User: How does a nanobody cover a helical patch where oily leucines lie among polar and charged groups, when burying the former can leave the latter without water or a partner? The target is an anti-sigma factor antagonist from Baekduia soli.

Target: MPPVSRPPASEPFRIDARPRAGGATVLAVAGEVDLVSAPELAAAIAAAGGGPVVVDLSEVVFMDSSGLNVILQATRSARAEGWSFAVAPQLSEPVARLFELTAMDGYLPFDGRA

Starting nanobody: EVQLVESGGGTVQPGGSLRLSCEVSGTFFSVMRAGWDRQAPGKQRELVATINLFDLIKYADSVKGRFAISRDKDKNTVYLEMNNLKPEDTAVYYCDVRTLNIRTGEPSHSWGQGTQVTVSS

Predicted complex (target, then binder):
Amino acid sequence: MPPVSRPPASEPFRIDARPRAGGATVLAVAGEVDLVSAPELAAAIAAAGGGPVVVDLSEVVFMDSSGLNVILQATRSARAEGWSFAVAPQLSEPVARLFELTAMDGYLPFDGRA
Amino acid sequence: EVQLVESGGGTVQPGGSLRLSCEVSGTFFSVMRAGWDRQAPGKQRELVATINLFDLIKYADSVKGRFAISRDKDKNTVYLEMNNLKPEDTAVYYCDVRTLNIRTGEPSHSWGQGTQVTVSS
């Protein structure tokens, strides 16, 4: 899947794992989530196992179907295996557009929602 | 930027079946989600079924268990199999497609012209 749009200069991809009250791990993702970086996000989600995981996509400047698939697979795995996975509700504009375009916003679990 | 070719409507008796098709054509596009809305006379247009690029499917409660949405990625065609049709399914069915231009990144939202489905007792 080719990207929807790209910023003029690349942002470095990074993931910062941050503990949160209640035993949750927040994975703060920045930069571009694409074919190259998506496996790193998948690995970080897997490594954060043992408690609730929240992925914060508010600083993601670009995401394609590879990144979206990681989020989908984490959602499916969490539901099937009985652990907690959610997406932080504050989304960057590119991610929010992608979620709306694909109707994923009606499927994905958002943190802080009933 | 894309063209939709709808087919498969018609008139059937209650309990009958129909299959709707929506072929998406154009250049440099990718289908992000597709499906059908319907509108009966004097009623609001309602979502019937959608399928996205990962084959995640959503149905209106009124059609669950009777309708099945699917797609053929090679033909860029979406299908709605409508079984056990009831008089309340009578409506114009509109193909509803969202695409992405793979060269420019521009999204597009397209509706078909509509296909009449009539279930008469």

Reply: That depends on side-chain shape as well as chemistry. The structures and binding effects here are all computed, with no experimental measurement behind them. Numbering runs sequentially along each chain, without an antibody scheme. Swapped residues are always the nanobody's, and those they touch are the target's. Each step is compared with the current lead, initially the starting nanobody.

User: Ser30 in CDR1 grazes the target's Met1, and Gly105 in CDR3 grazes Val4. Are Ser30→Asp and Gly105→Leu likely to make the binder stickier?

Reply: No, predicted binding is about the same, so neither is kept. Asp30 finds no lasting partner, while Leu105 rests against Phe62. That oily contact may be too peripheral to matter, or the two swaps may offset each other.

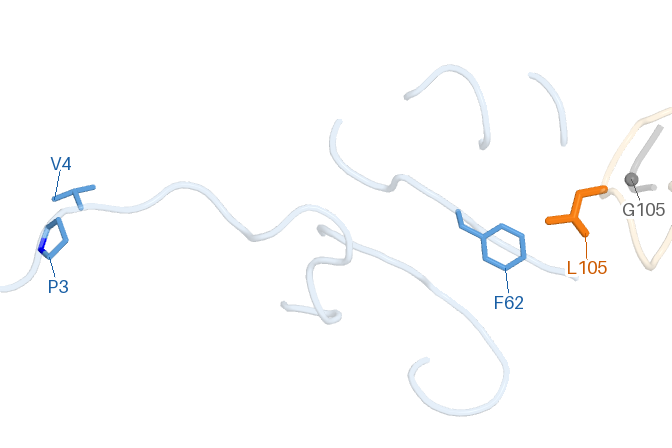
Gly105→Leu near the target's Pro3, Val4 and Phe62, with the old side chain gray, the new one orange and target residues blue. These views use one predicted model apiece and draw its polar contacts as dashes; some don't hold up in repeat predictions, and the text doesn't count them.

User: In CDR3, Thr104 has no steady contact and Pro107 lies against Leu101. How would Thr104→Gly with Pro107→Val change engagement?

Reply: It weakens predicted engagement sharply, and the variant has no reliable placement on the target. Losing proline's ring and adding glycine could both loosen the loop, though their effects can't be separated.

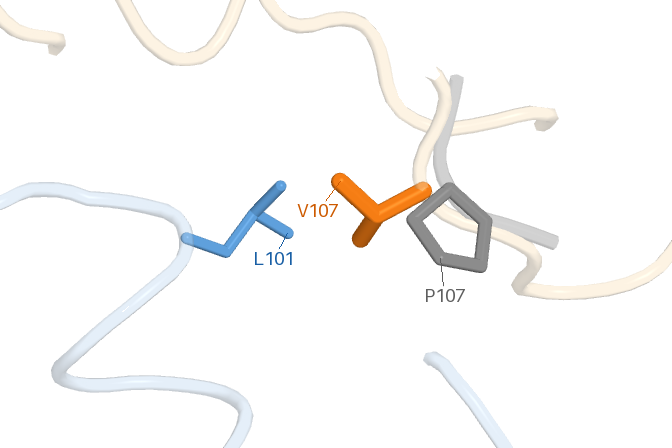
Pro107→Val beside the target's Leu101, overlaid on the earlier pose.

User: Leu53 in CDR2 sits against Thr102, and Leu100 in CDR3 just brushes Leu101. Up, down or flat for Leu53→Ile with Leu100→Trp?

Reply: Down, steeply, in the prediction, and the binding arrangement becomes uncertain. Tryptophan adds considerable bulk and isoleucine moves a branch toward the backbone. Either could disturb the fit.

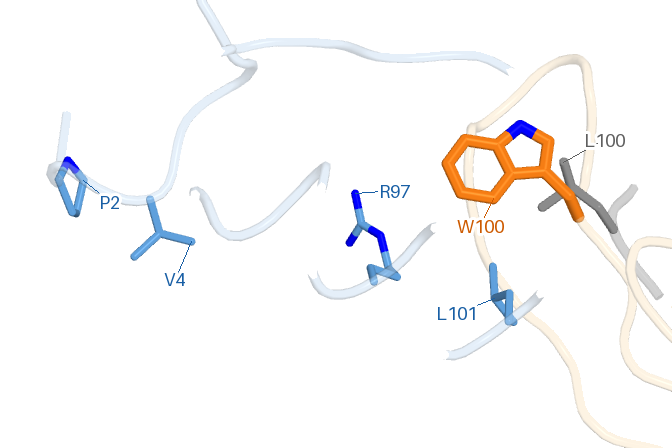
Leu100→Trp with the target's Pro2, Val4, Arg97 and Leu101.

User: Quick question: Met32 in CDR1 touches Leu101 and Thr102, so does Met32→Trp improve binding?

Reply: No, it is predicted to bind worse, with no dependable pose. Methionine's slender, flexible chain can probably settle against those residues in a way that a rigid double ring cannot.

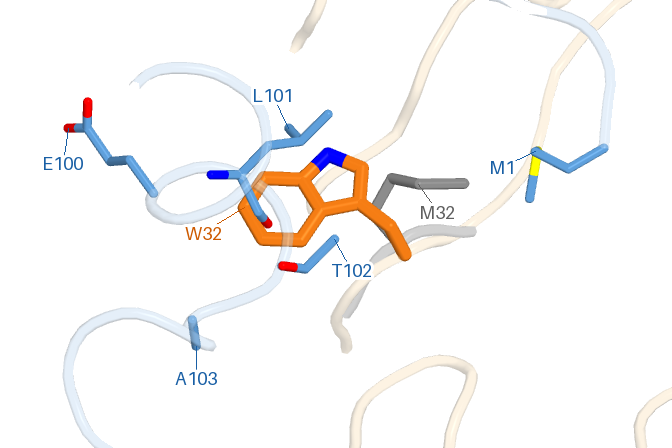
Met32→Trp near the target's Glu100, Leu101, Thr102 and Ala103, overlaid on the earlier pose.

User: Gly105 has only that glancing contact with Val4. Is Gly105→Phe likely to make the binder stickier?

Reply: No, likely less sticky, and its position on the target is unclear. Leucine was tolerated here alongside Asp30, so glycine is not indispensable. The aromatic ring may simply be harder to accommodate.

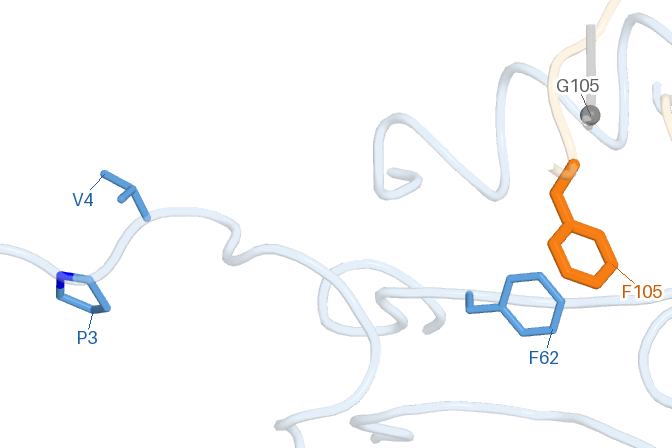
Gly105→Phe with the target's Pro3, Val4 and Phe62.

User: Asn52 in CDR2 hydrogen-bonds to the backbone of Thr102, while Thr104 has no regular partner. What would Asn52→Arg with Thr104→Asn do to engagement?

Reply: Modelled engagement is much weaker, and no convincing complex emerges. Arginine could overshoot a backbone group that the short amide reaches neatly, although the Thr104 swap may contribute.

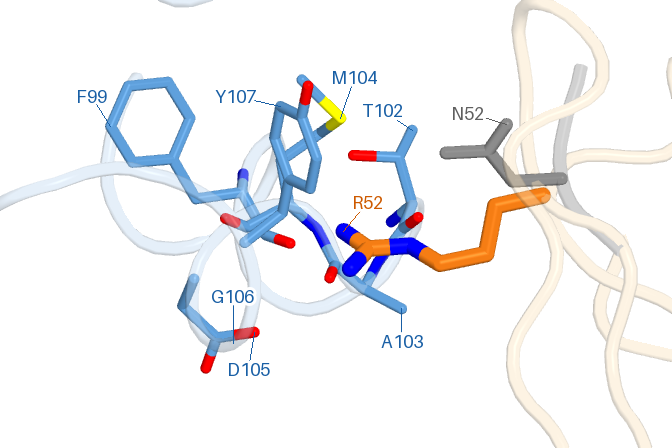
Asn52→Arg near the target's Thr102, Ala103 and Met104, overlaid on the earlier pose.

User: Phe54 in CDR2 lies across Ser65, Leu68, Asn69 and Leu72. Up, down or flat for Phe54→Val?

Reply: Up, by prediction, and this becomes the current lead. Valine reaches the same helix residues with a smaller side chain. The binder's Arg33 gains a hydrogen bond to the Leu101 backbone, Asn52 now nestles against Thr102, and Leu53 reaches Ser65. Meanwhile Leu56 loses Met104 and Arg98 loses Leu101. A compact hydrophobic group may let the loop sit more comfortably against the helix.

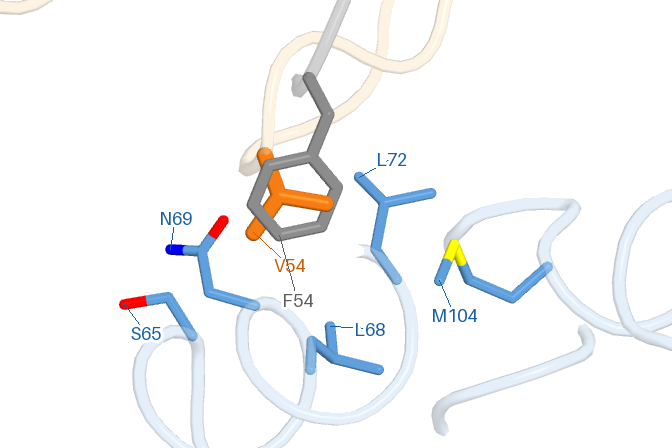
Phe54→Val with the target's Ser65, Leu68, Asn69 and Leu72.

User: In CDR2, Leu53 now touches Ser65, Leu68 and Thr102, and Leu56 touches Tyr107. Do Leu53→Asn and Leu56→Val make it bind better?

Reply: No, computed binding is far worse, without a trustworthy pose. One swap puts a polar amide against a partly oily surface and the other shortens a hydrophobic contact, so both are plausible causes.

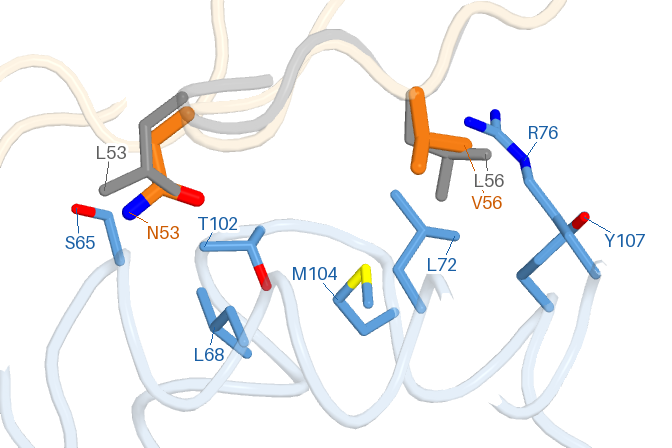
Leu53→Asn and Leu56→Val near the target's Ser65, Leu68, Thr102 and Tyr107, overlaid on the earlier pose.

User: Asn52 both touches Thr102 and bonds to its backbone, and Leu56 leans on Tyr107. Are Asn52→Ser and Leu56→His likely to add stickiness?

Reply: No, likely much less sticky, and the placement is unresolved. Serine may be too short to keep the hydrogen bond, and histidine brings polarity to a hydrophobic contact. Neither is tested alone.

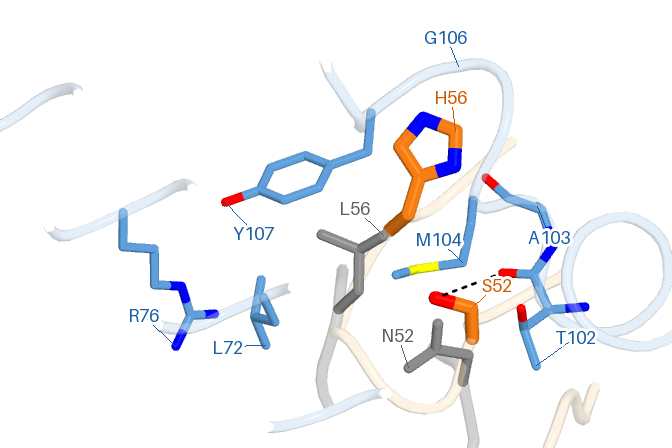
Asn52→Ser and Leu56→His with the target's Leu72, Thr102, Met104 and Tyr107.

User: Arg33 in CDR1 bonds to the Leu101 backbone and touches Ala103, while Lys58 in CDR2 has no steady contact. How would Arg33→Leu with Lys58→Tyr change engagement?

Reply: It strengthens predicted engagement, and both swaps join the current lead. Leu33 keeps the Ala103 contact but gives up the hydrogen bond, and the binder's Arg98 gains one to the backbone of Glu100. Leucine may suit alanine's small nonpolar surface better. Tyr58 has no lasting target contact, but could act indirectly, so the credit belongs to the pair.

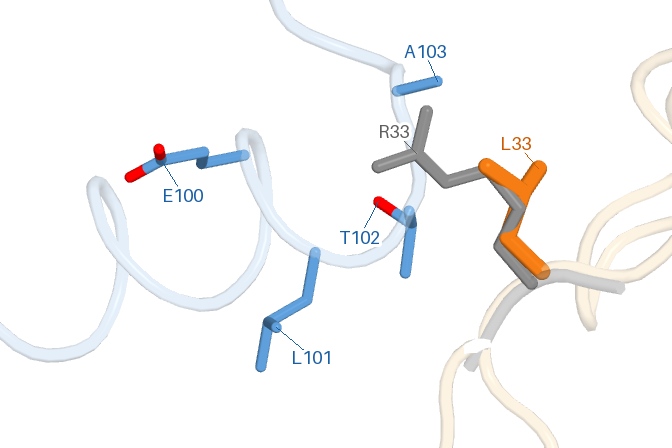
Arg33→Leu with the target's Glu100, Leu101, Thr102 and Ala103.

User: Leu53 contacts Ser65, Leu68 and Thr102, and Asp55 in CDR2 skims Arg76. Up, down or flat for Leu53→Ile with Asp55→Ser?

Reply: Up in the prediction, and both are carried into the current lead. Ile53 keeps only Ser65, and Ser55 still just skims Arg76, so the contacts don't explain the gain. Isoleucine is evidently acceptable here, which casts suspicion on Trp100 in the earlier pairing, though the surrounding sequence has changed since.

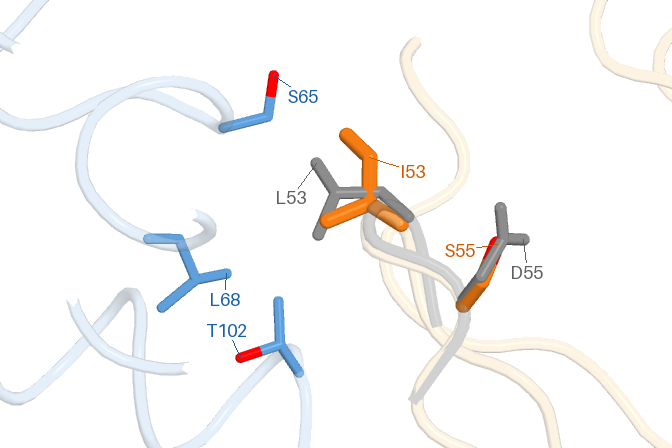
Leu53→Ile and Asp55→Ser with the target's Ser65, Leu68 and Thr102.

User: Leu56 now rests on Leu72 and Tyr107, and Arg98 in CDR3 bonds to the Glu100 backbone. Do Leu56→Phe and Arg98→Leu improve binding?

Reply: No, predicted binding drops heavily, and the complex is poorly defined. Leucine's side chain cannot replace arginine's hydrogen bond, and phenylalanine may crowd the space by Leu72 and Tyr107.

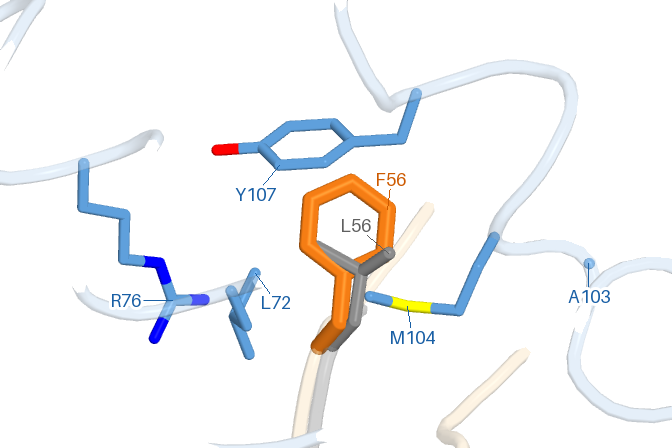
Leu56→Phe near the target's Leu72, Met104 and Tyr107, overlaid on the earlier pose.

User: Starting from those same Leu56 and Arg98 contacts, is Leu56→Phe with Arg98→Ala likely to be stickier?

Reply: No, likely far less sticky, with no settled pose. Since small alanine does not rescue the pair, bulk at 98 is unlikely to be the whole problem. Both variants lose arginine and add phenylalanine, so the cause stays ambiguous.

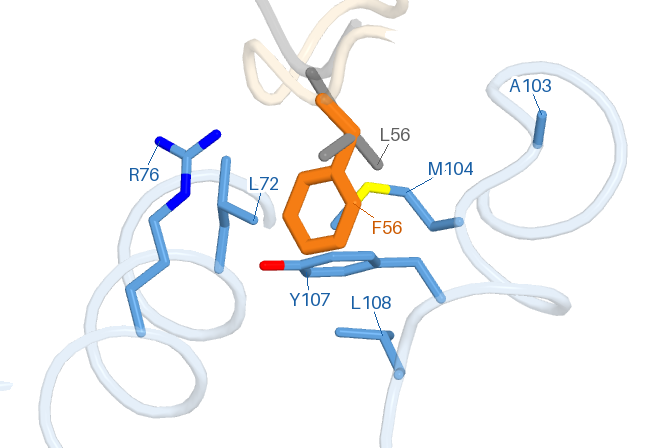
Leu56→Phe near the target's Leu72, Tyr107 and Leu108, overlaid on the earlier pose.

User: Ile53 touches Ser65, and Leu56 touches Leu72 and Tyr107. How would Ile53→Val with Leu56→Val change engagement?

Reply: Computed engagement weakens greatly. Yet Val53 keeps Ser65, and Val56 keeps both partners and adds Met104, while the binder's Val54 loses Ser65. The contacts hardly account for so large a drop. Perhaps the shorter side chains touch the same residues less snugly.

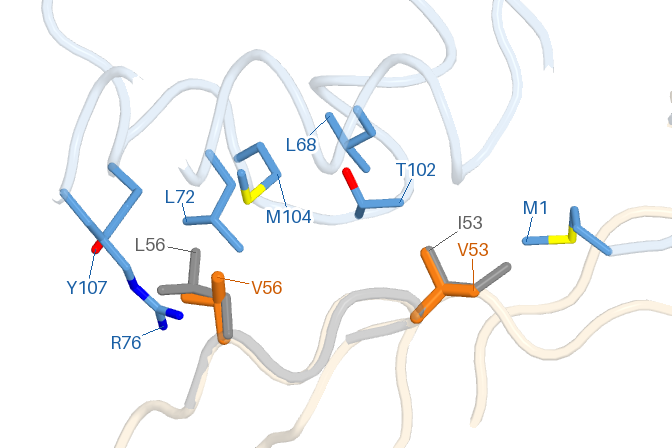
Ile53→Val and Leu56→Val with the target's Leu68, Leu72, Met104 and Tyr107.

User: Val54 sits against Ser65, Leu68, Asn69 and Leu72. Up, down or flat for Val54→Thr?

Reply: Down, by a large predicted margin, with no reliable arrangement. Threonine has nearly valine's shape but trades a methyl for a hydroxyl, so polarity is the likely problem. Beside the target's leucines, that hydroxyl could lose its water without finding a partner.

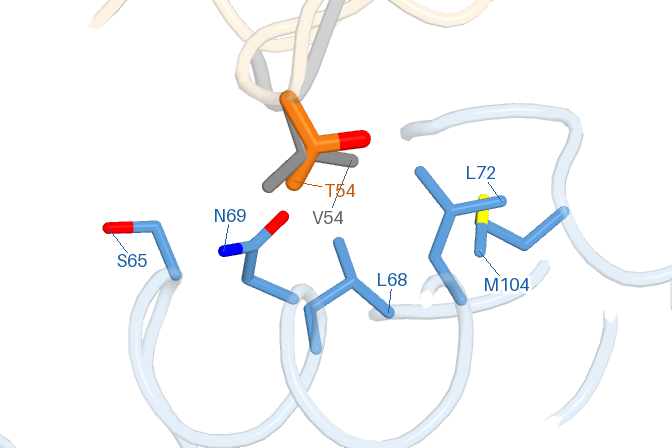
Val54→Thr near the target's Ser65, Leu68, Asn69 and Leu72, overlaid on the earlier pose.

User: Arg98 bonds to the Glu100 backbone, and Gly105 now grazes Arg97. Do Arg98→Tyr and Gly105→Gln make it bind better?

Reply: No, it is expected to bind far worse, and its placement is in doubt. Tyrosine can donate a hydrogen bond but lacks arginine's flexibility and charge. That could matter, as could putting glutamine into the loop.

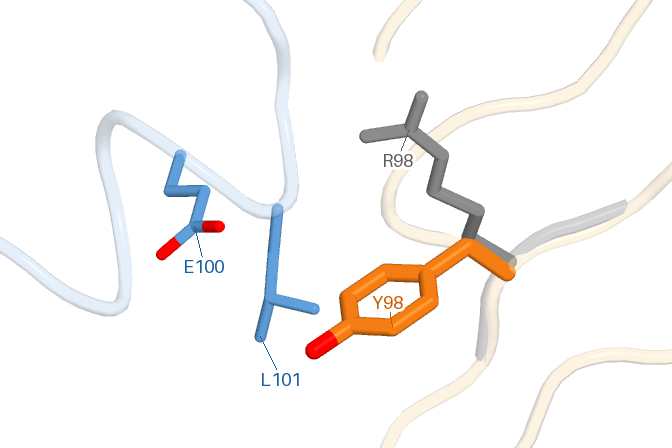
Arg98→Tyr near the target's Glu100 and Leu101, overlaid on the earlier pose.

User: Which design comes out best overall?

Reply: The one carrying Arg33→Leu, Leu53→Ile, Phe54→Val, Asp55→Ser and Lys58→Tyr. It is predicted to bind far better than the starting nanobody, with a confidently modelled interface.

Final nanobody: EVQLVESGGGTVQPGGSLRLSCEVSGTFFSVMLAGWDRQAPGKQRELVATINIVSLIYYADSVKGRFAISRDKDKNTVYLEMNNLKPEDTAVYYCDVRTLNIRTGEPSHSWGQGTQVTVSS

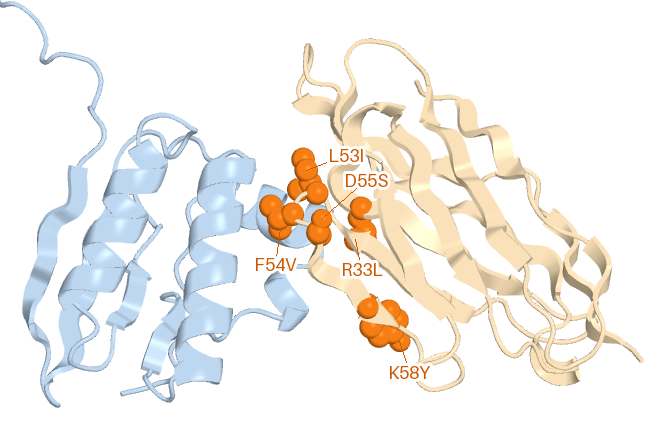
The whole final complex, with the target pale blue, the binder pale orange and side chains that differ from the start as orange spheres.

User: What does this target want from a binder?

Reply: The predictions favor compact hydrophobic side chains supported by hydrogen bonds to the target's backbone. The clearest case is binder position 54, facing Ser65, Leu68, Asn69 and Leu72, where valine beats both bulkier phenylalanine and polar threonine. Beside it, the binder's Ile53 meets Ser65, and its Leu56 meets Leu72 and Tyr107. The target's Leu101 is covered by the binder's flexible Met32, along with Leu100 and Pro107, while the binder's Leu33 rests on Ala103.

The binder's Asn52 and Arg98 supply the hydrogen bonds, to Thr102 and Glu100 respectively. Keeping them and Leu56 is the cautious choice, since every variant replacing them fares far worse in the predictions, though always with another swap present. The predictions also argue against tryptophan at binder position 32, phenylalanine at 105, polarity at 54, and shortening 53 and 56 together.